Fitting a minibinder to a helical site on an AraC/XylS-type domain

A surface that mixes hydrophobic side chains with charged ones poses two problems: a binder must cover the greasy parts without stranding the charges beside them. Here that surface belongs to an HTH araC/xylS-type domain-containing protein from Halieaceae, and the binder is a 70-residue helical miniprotein.

Target sequence: MPRERPSHQICTAERVLKILLESNLARVRADSVAETLGMSGTTLRRRLRQDHTCYQFLLDRVRQYRCERSLRDRWRPGKCLADELGYLEVNSFYRAFQRWTGLTYSQYREQSGY

Starting binder: QDEFLNFFKNMSPNTKKIFLILFAYEVFGDEKEREEFIEIARSAANDKEAYEKLFEELEEKHRRNRRRRQ

Predicted structure:
Amino acid sequence: MPRERPSHQICTAERVLKILLESNLARVRADSVAETLGMSGTTLRRRLRQDHTCYQFLLDRVRQYRCERSLRDRWRPGKCLADELGYLEVNSFYRAFQRWTGLTYSQYREQSGY
Amino acid sequence: QDEFLNFFKNMSPNTKKIFLILFAYEVFGDEKEREEFIEIARSAANDKEAYEKLFEELEEKHRRNRRRRQ
Repeated sequence: MPRERPSHQICTAERVLKILLESNLARVRADSVAETLGMSGTTLRRRLRQDHTCYQFLLDRVRQYRCERSLRDRWRPGKCLADELGYLEVNSFYRAFQRWTGLTYSQYREQSGY
Repeated sequence: QDEFLNFFKNMSPNTKKIFLILFAYEVFGDEKEREEFIEIARSAANDKEAYEKLFEELEEKHRRNRRRRQ
């Protein structure tokens, strides 16, 4: 596990998380996030490495968070949710979902009473 | 409902911290209160029990926020 950061300052990873949480995940791009933060894509990658993370990991965490929050309210068709989360193919979403939860999307629906 | 908490309990400490941060952005409207909460989450230093208590605090605040908006 990465060590906790020693500072109370907002790190680059947290700034990226905030931007992604407010973004349209179907369209957001790493270069656009870097531009919002006033840095190059190369600089963003370096700073995230210093935070012991990377852009793709943070994007996946925001995707997971939105997915789980959305499903608390109601069941969603998998194709619709995959599109909203920015997956080009629905099968990529299904694999990610199983990785996050240990359940297939169908198993989750059945277990949750949907 | 318990399933969201169960998924949280099975996350790595780093992922738990990220979820607490994201959930705090949803729950706290006031920036000062939100930053105070996130600082507590940072200071928990991968303490599993502390993270679960913080998650439950966010859930309770979320439920209270929903009741006020009804």

At the outset, the binder's second helix lays Ile18, Phe19 and Leu22 across a target patch including Leu17, Leu21, Phe57, Val62 and Tyr65. Its first helix reaches toward target Tyr108, and its fourth faces target Arg69, Arg72 and Asp73. Every structure and every gain or loss described here is a computational estimate, not a measurement. Each candidate carries mutations made to the baseline, the best binder so far.

The first candidate, Y51R, is expected to reduce affinity sharply. Binder Tyr51, in the fourth helix, has no steady target contact, yet with arginine the complex cannot be modelled reliably. The contacts do not explain this, though the ring may support the binder's own fold.

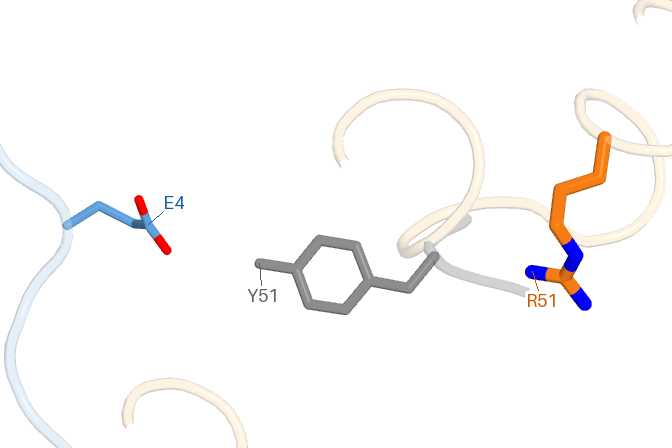
Y51R is overlaid on the baseline pose near target Glu4, with the old side chain gray, the new one orange and target residues blue. Each close-up shows one of several predicted models, with close polar atoms joined by dashes; the discussion ignores those that don't recur across predictions.

Combining Y25F, E26L and R42G brings a large expected reduction in affinity. In the baseline, binder Tyr25 rests on target Lys18 and Leu21, Glu26 bonds to target Tyr65 and Arg69, and Arg42 pairs with target Glu14. The candidate has no dependable pose. Removing two salt bridges is a plausible cause, but no mutation is isolated.

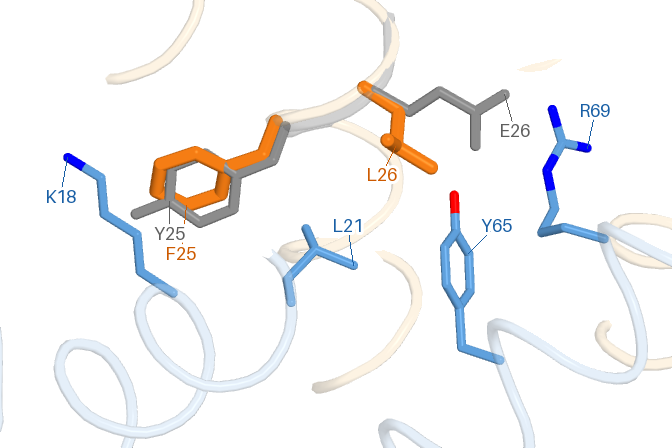
E26L and Y25F are overlaid on the baseline pose beside target Lys18, Leu21, Tyr65 and Arg69.

F4M, T15G and I38V together are expected to reduce affinity greatly. Binder Phe4 lies against target Glu68, Arg69 and Arg72, Thr15 meets target Arg61, and Ile38 grazes target Glu14. No convincing placement emerges afterward. Losing the ring could matter, as could putting flexible glycine in a helix.

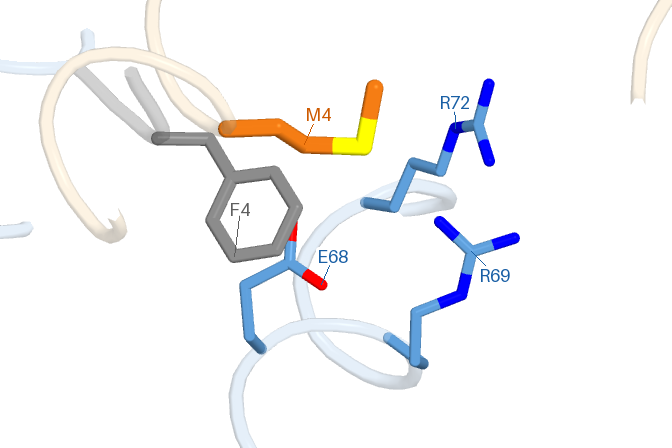
F4M is shown with target Glu68, Arg69 and Arg72.

T15S is expected to enhance affinity, and it becomes the baseline. Where the second-helix threonine pressed on target Arg61, serine only brushes Arg61 and Gln64. The binder shifts, and its Glu59 gains a salt bridge to target Arg69 while its Glu26 loses one. Dropping a methyl group may let the helices settle more comfortably.

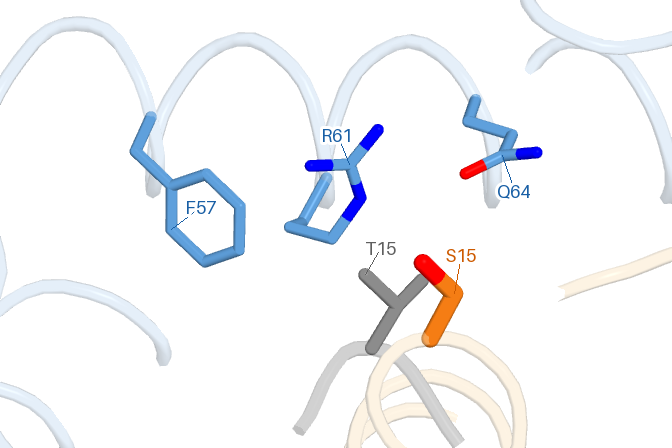
T15S is shown with target Phe57, Arg61 and Gln64.

With F4I, L22V and F55K, expected affinity falls steeply. Binder Phe4 currently contacts target Leu71 and Tyr108, Leu22 nestles among target Leu17, Leu21, Val62 and Tyr65, and Phe55 leans on target Arg72. The new pose is uncertain. Valine may underfill the hydrophobic patch and lysine may repel Arg72, but their effects cannot be separated.

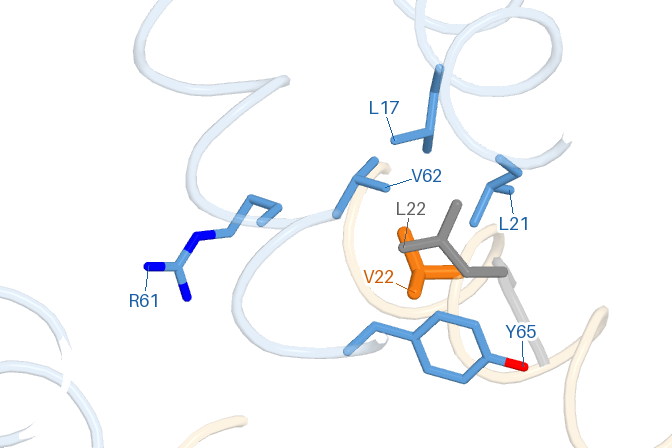
L22V is shown with target Leu17, Leu21, Arg61, Val62 and Tyr65.

A large reduction in affinity is expected from H62R. The fourth-helix histidine only skims target Arg69, whereas arginine lies against target Arg72, bringing two positive charges together. The binder moves and loses the salt bridge from its Glu59 to target Arg69, which suggests repulsion.

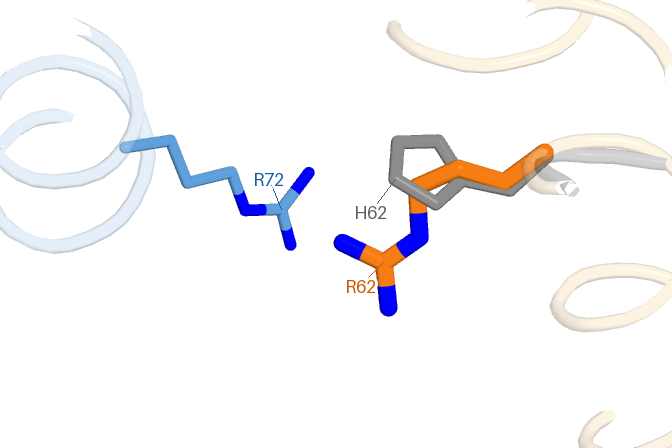
H62R is shown near target Arg72, with the old binder overlaid on the new pose.

The pair F19W and E26F is expected to reduce affinity severely. Binder Phe19 sits against target Tyr65 and Glu68, while Glu26 touches target Leu21 and hydrogen-bonds to Tyr65. The candidate finds no reliable fit. Tryptophan may crowd the interface, and phenylalanine cannot make that hydrogen bond.

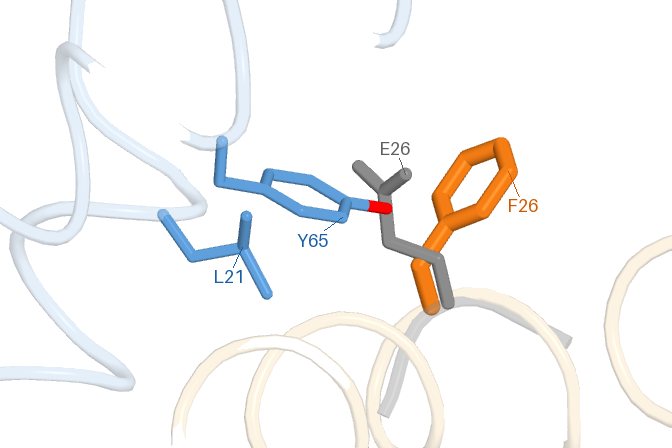
E26F is overlaid on the baseline pose beside target Leu21 and Tyr65.

On this baseline, F23M is expected to reduce affinity substantially. The second-helix phenylalanine spans target Tyr65 and Arg69, but methionine keeps only Tyr65. The pose shifts, and binder Phe7 leaves target Tyr108. The ring may help hold this particular arrangement through its contact with the arginine.

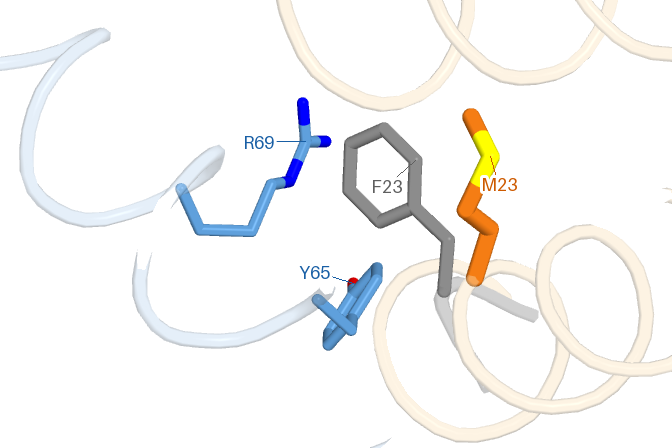
F23M is shown with target Tyr65 and Arg69.

Expected affinity drops heavily with D2N, F19Q and Y25E. Binder Asp2 has no lasting target contact, but Phe19 covers target Tyr65 and Glu68, and Tyr25 covers target Lys18 and Leu21. No trustworthy pose results, perhaps because polar side chains replace two rings that supplied nonpolar surface.

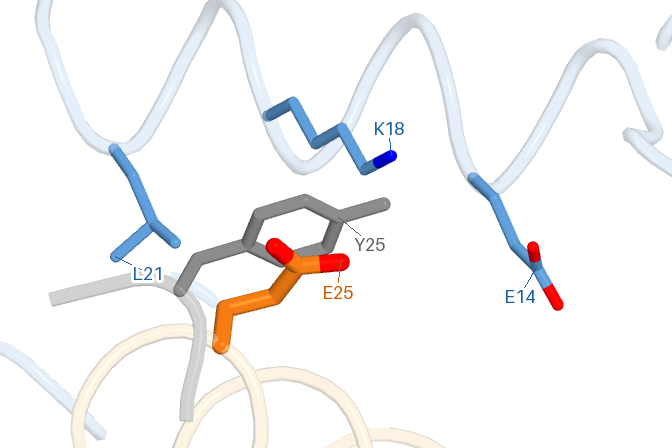
Y25E is shown with target Glu14, Lys18 and Leu21.

E59Q is expected to reduce affinity by a wide margin. Binder Glu59 forms salt bridges with target Arg69 and Arg72, despite lying near the like-charged Glu68. Glutamine holds no steady contact, and the binder shifts. Since the two side chains are similar in shape, the charge is probably what counts.

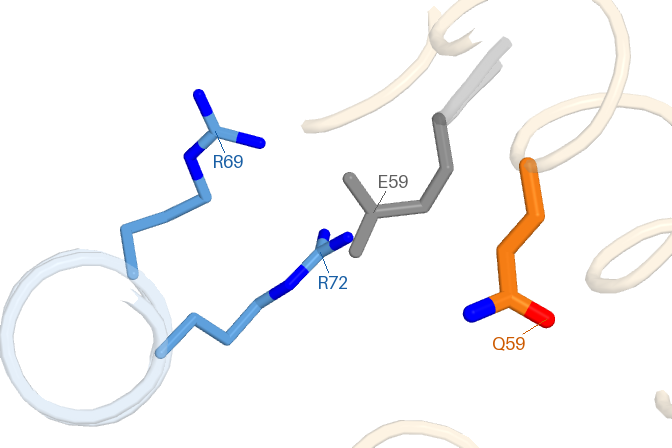
E59Q is shown with target Arg69 and Arg72.

For F7M, the expectation is reduced affinity. In the first helix, Phe7 contacts target Cys67, Glu68, Thr101 and Tyr108, while methionine retains only Glu68. Salt bridging to target Arg69 also passes from binder Glu59 to Glu26. Methionine seems to give up the ring's packing without adding a bond of its own.

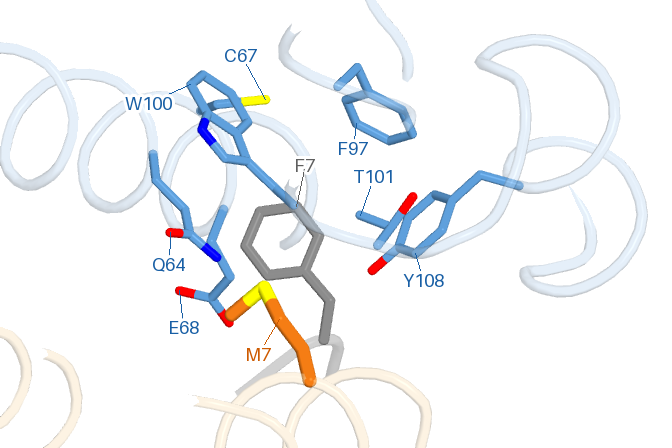
F7M is shown with target residues including Cys67, Glu68, Thr101 and Tyr108.

Together, F7S and Y25F are expected to enhance affinity, and both enter the baseline. Binder Ser7 trades the ring's packing for hydrogen bonds to target Gln64 and Glu68, which methionine could not make. Phe25 keeps the tyrosine's contacts with target Lys18 and Leu21. Elsewhere, binder Glu3 settles against target Tyr108 and Gln111, and Phe23 leaves target Arg69. The new polar bonds may help, although neither mutation is tested alone.

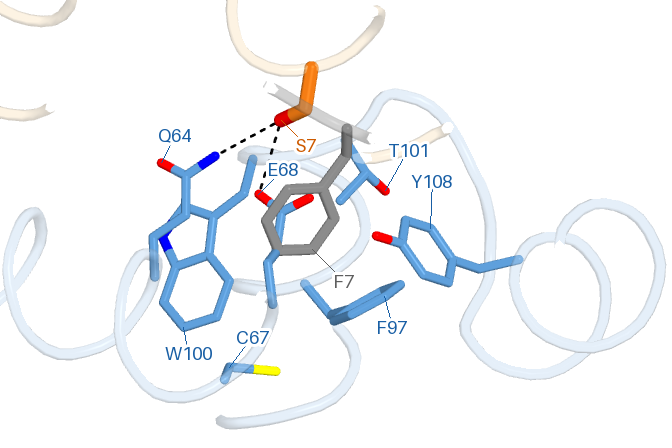
F7S is shown with target residues including Gln64, Glu68, Thr101 and Tyr108.

F4P with E39V carries a large expected loss of affinity. Binder Phe4 lies along target Glu68, Arg69 and Arg72, whereas proline merely grazes Arg72 and Tyr108. Val39 makes firmer contact with target His8 than glutamate did, but binder Glu3 loses Tyr108 and Gln111. Proline may both remove packing and disturb the first helix.

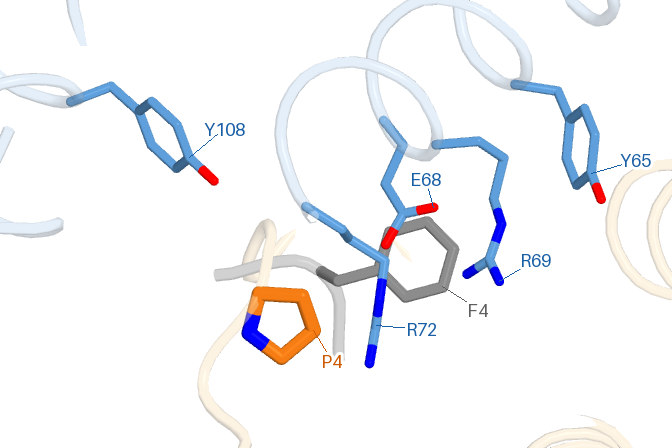
F4P is shown with target Tyr65, Glu68, Arg69, Arg72 and Tyr108.

Reduced affinity is expected from E3R. Like the first-helix glutamate, arginine contacts target Tyr108, and it hydrogen-bonds to target Gln111. However, binder Gln1 loses target Ser112, and Ser7 loses its bond to target Gln64. The new bond apparently does not repay these nearby losses.

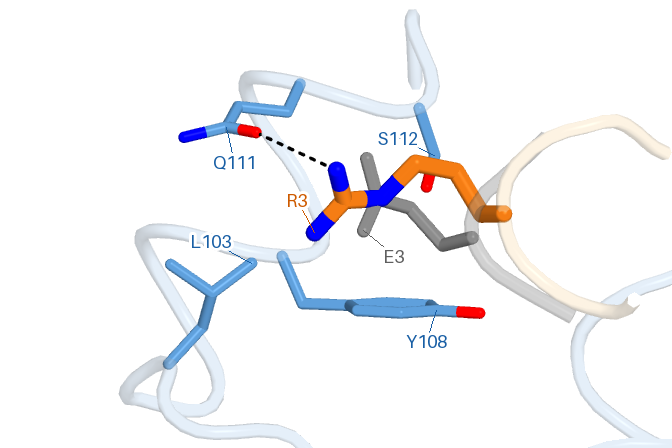
E3R is shown with target Leu103, Tyr108, Gln111 and Ser112.

F19N is expected to reduce affinity drastically. Binder Phe19 rests on target Tyr65, and with asparagine the binder has no credible placement. This single change suggests that a short polar side chain cannot replace the ring. Along with the tryptophan and glutamine candidates, it points to phenylalanine as a good fit.

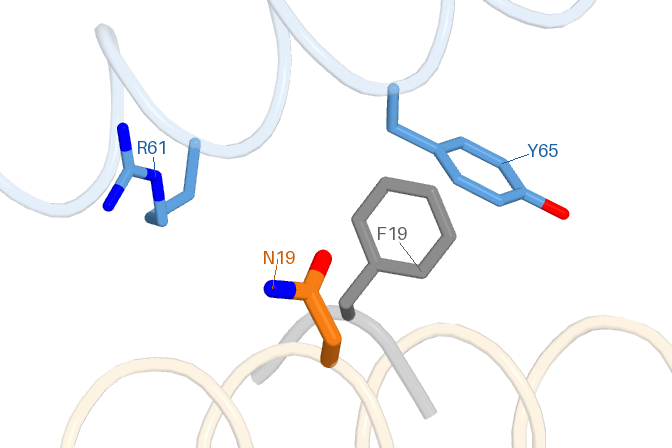
F19N is shown with target Arg61 and Tyr65.

The combination of N14E, F23M and E39K is expected to enhance affinity, and all three are carried forward. Binder Glu14 gives up asparagine's faint contact with target Phe57, Met23 keeps target Tyr65, and Lys39 grazes target His8 as glutamate did. Binder Phe4 gains target Tyr65, and Glu59 regains its salt bridge to target Arg69. Unlike in the earlier F23M candidate, the ring being replaced has already left Arg69, so losing it may cost less. The contacts do not show which mutation supplies the gain.

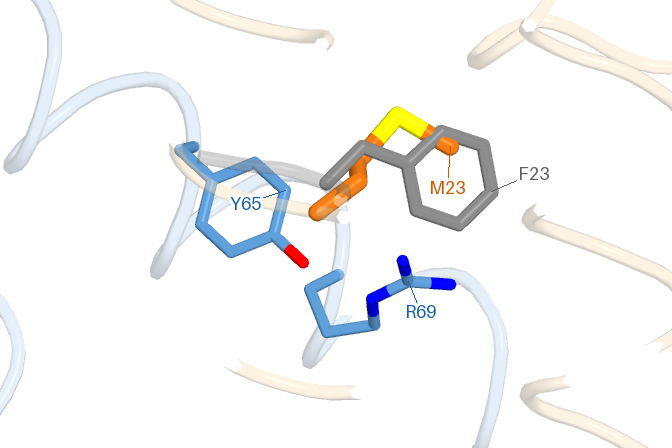
F23M is shown with target Tyr65 and Arg69.

E26R is expected to reduce affinity markedly. Binder Glu26 hydrogen-bonds to target Tyr65 and forms a salt bridge with target Arg69. With arginine, the complex has no reliable pose, probably because attraction turns into repulsion.

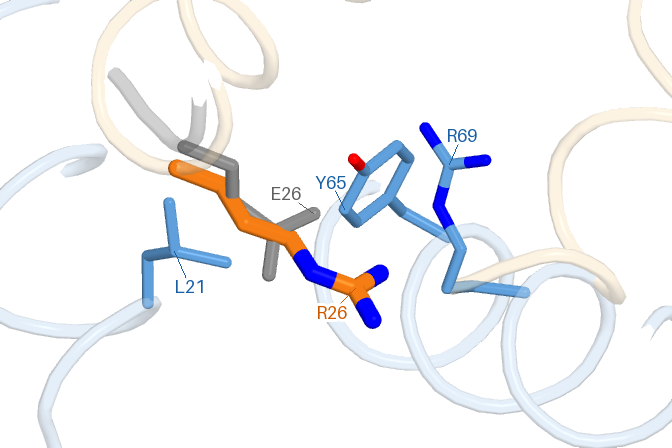
E26R is overlaid on the baseline pose beside target Leu21, Tyr65 and Arg69.

The best design overall carries F7S, N14E, T15S, F23M, Y25F and E39K. Its interface is predicted with confidence, and its expected affinity is far above that of the starting binder.

Final binder: QDEFLNSFKNMSPESKKIFLILMAFEVFGDEKEREEFIKIARSAANDKEAYEKLFEELEEKHRRNRRRRQ

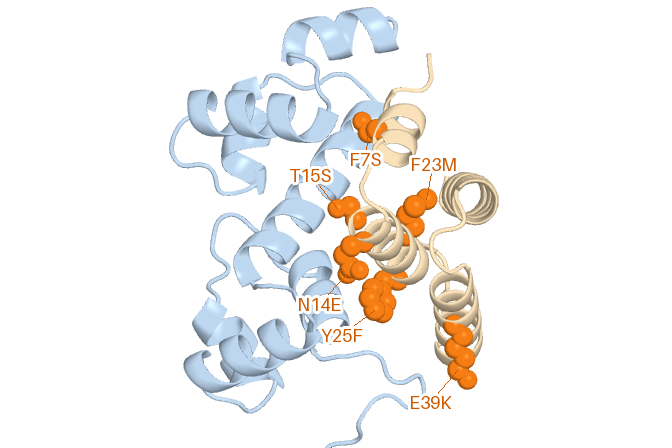
The final complex is shown with the target pale blue, the binder pale orange and the side chains that differ from the start as orange spheres.

The predictions favor a hydrophobic second helix bordered by matched charges. Binder Ile18, Phe19 and Leu22 cover the target patch around Leu17 and Tyr65, with Met23 and Phe25 alongside and Phe4 reaching in from the first helix. The evidence is most direct for Phe19, since Phe4 and Leu22 change only in combinations and Ile18 is never varied. Serine is favored at binder position 15, and at position 7 in company with Phe25, while glutamate is preferred to arginine at position 3.

Target Arg69 and Arg72 call for acidic partners, chiefly binder Glu26 and Glu59. Binder Arg42 and Arg66 add modelled salt bridges to target Glu14 and Asp73. The predictions argue against positive charge at binder positions 26 and 62, a neutralized Glu59, polar replacements for Phe19, and arginine in place of Tyr51, even though that tyrosine makes no steady contact with the target in the starting design.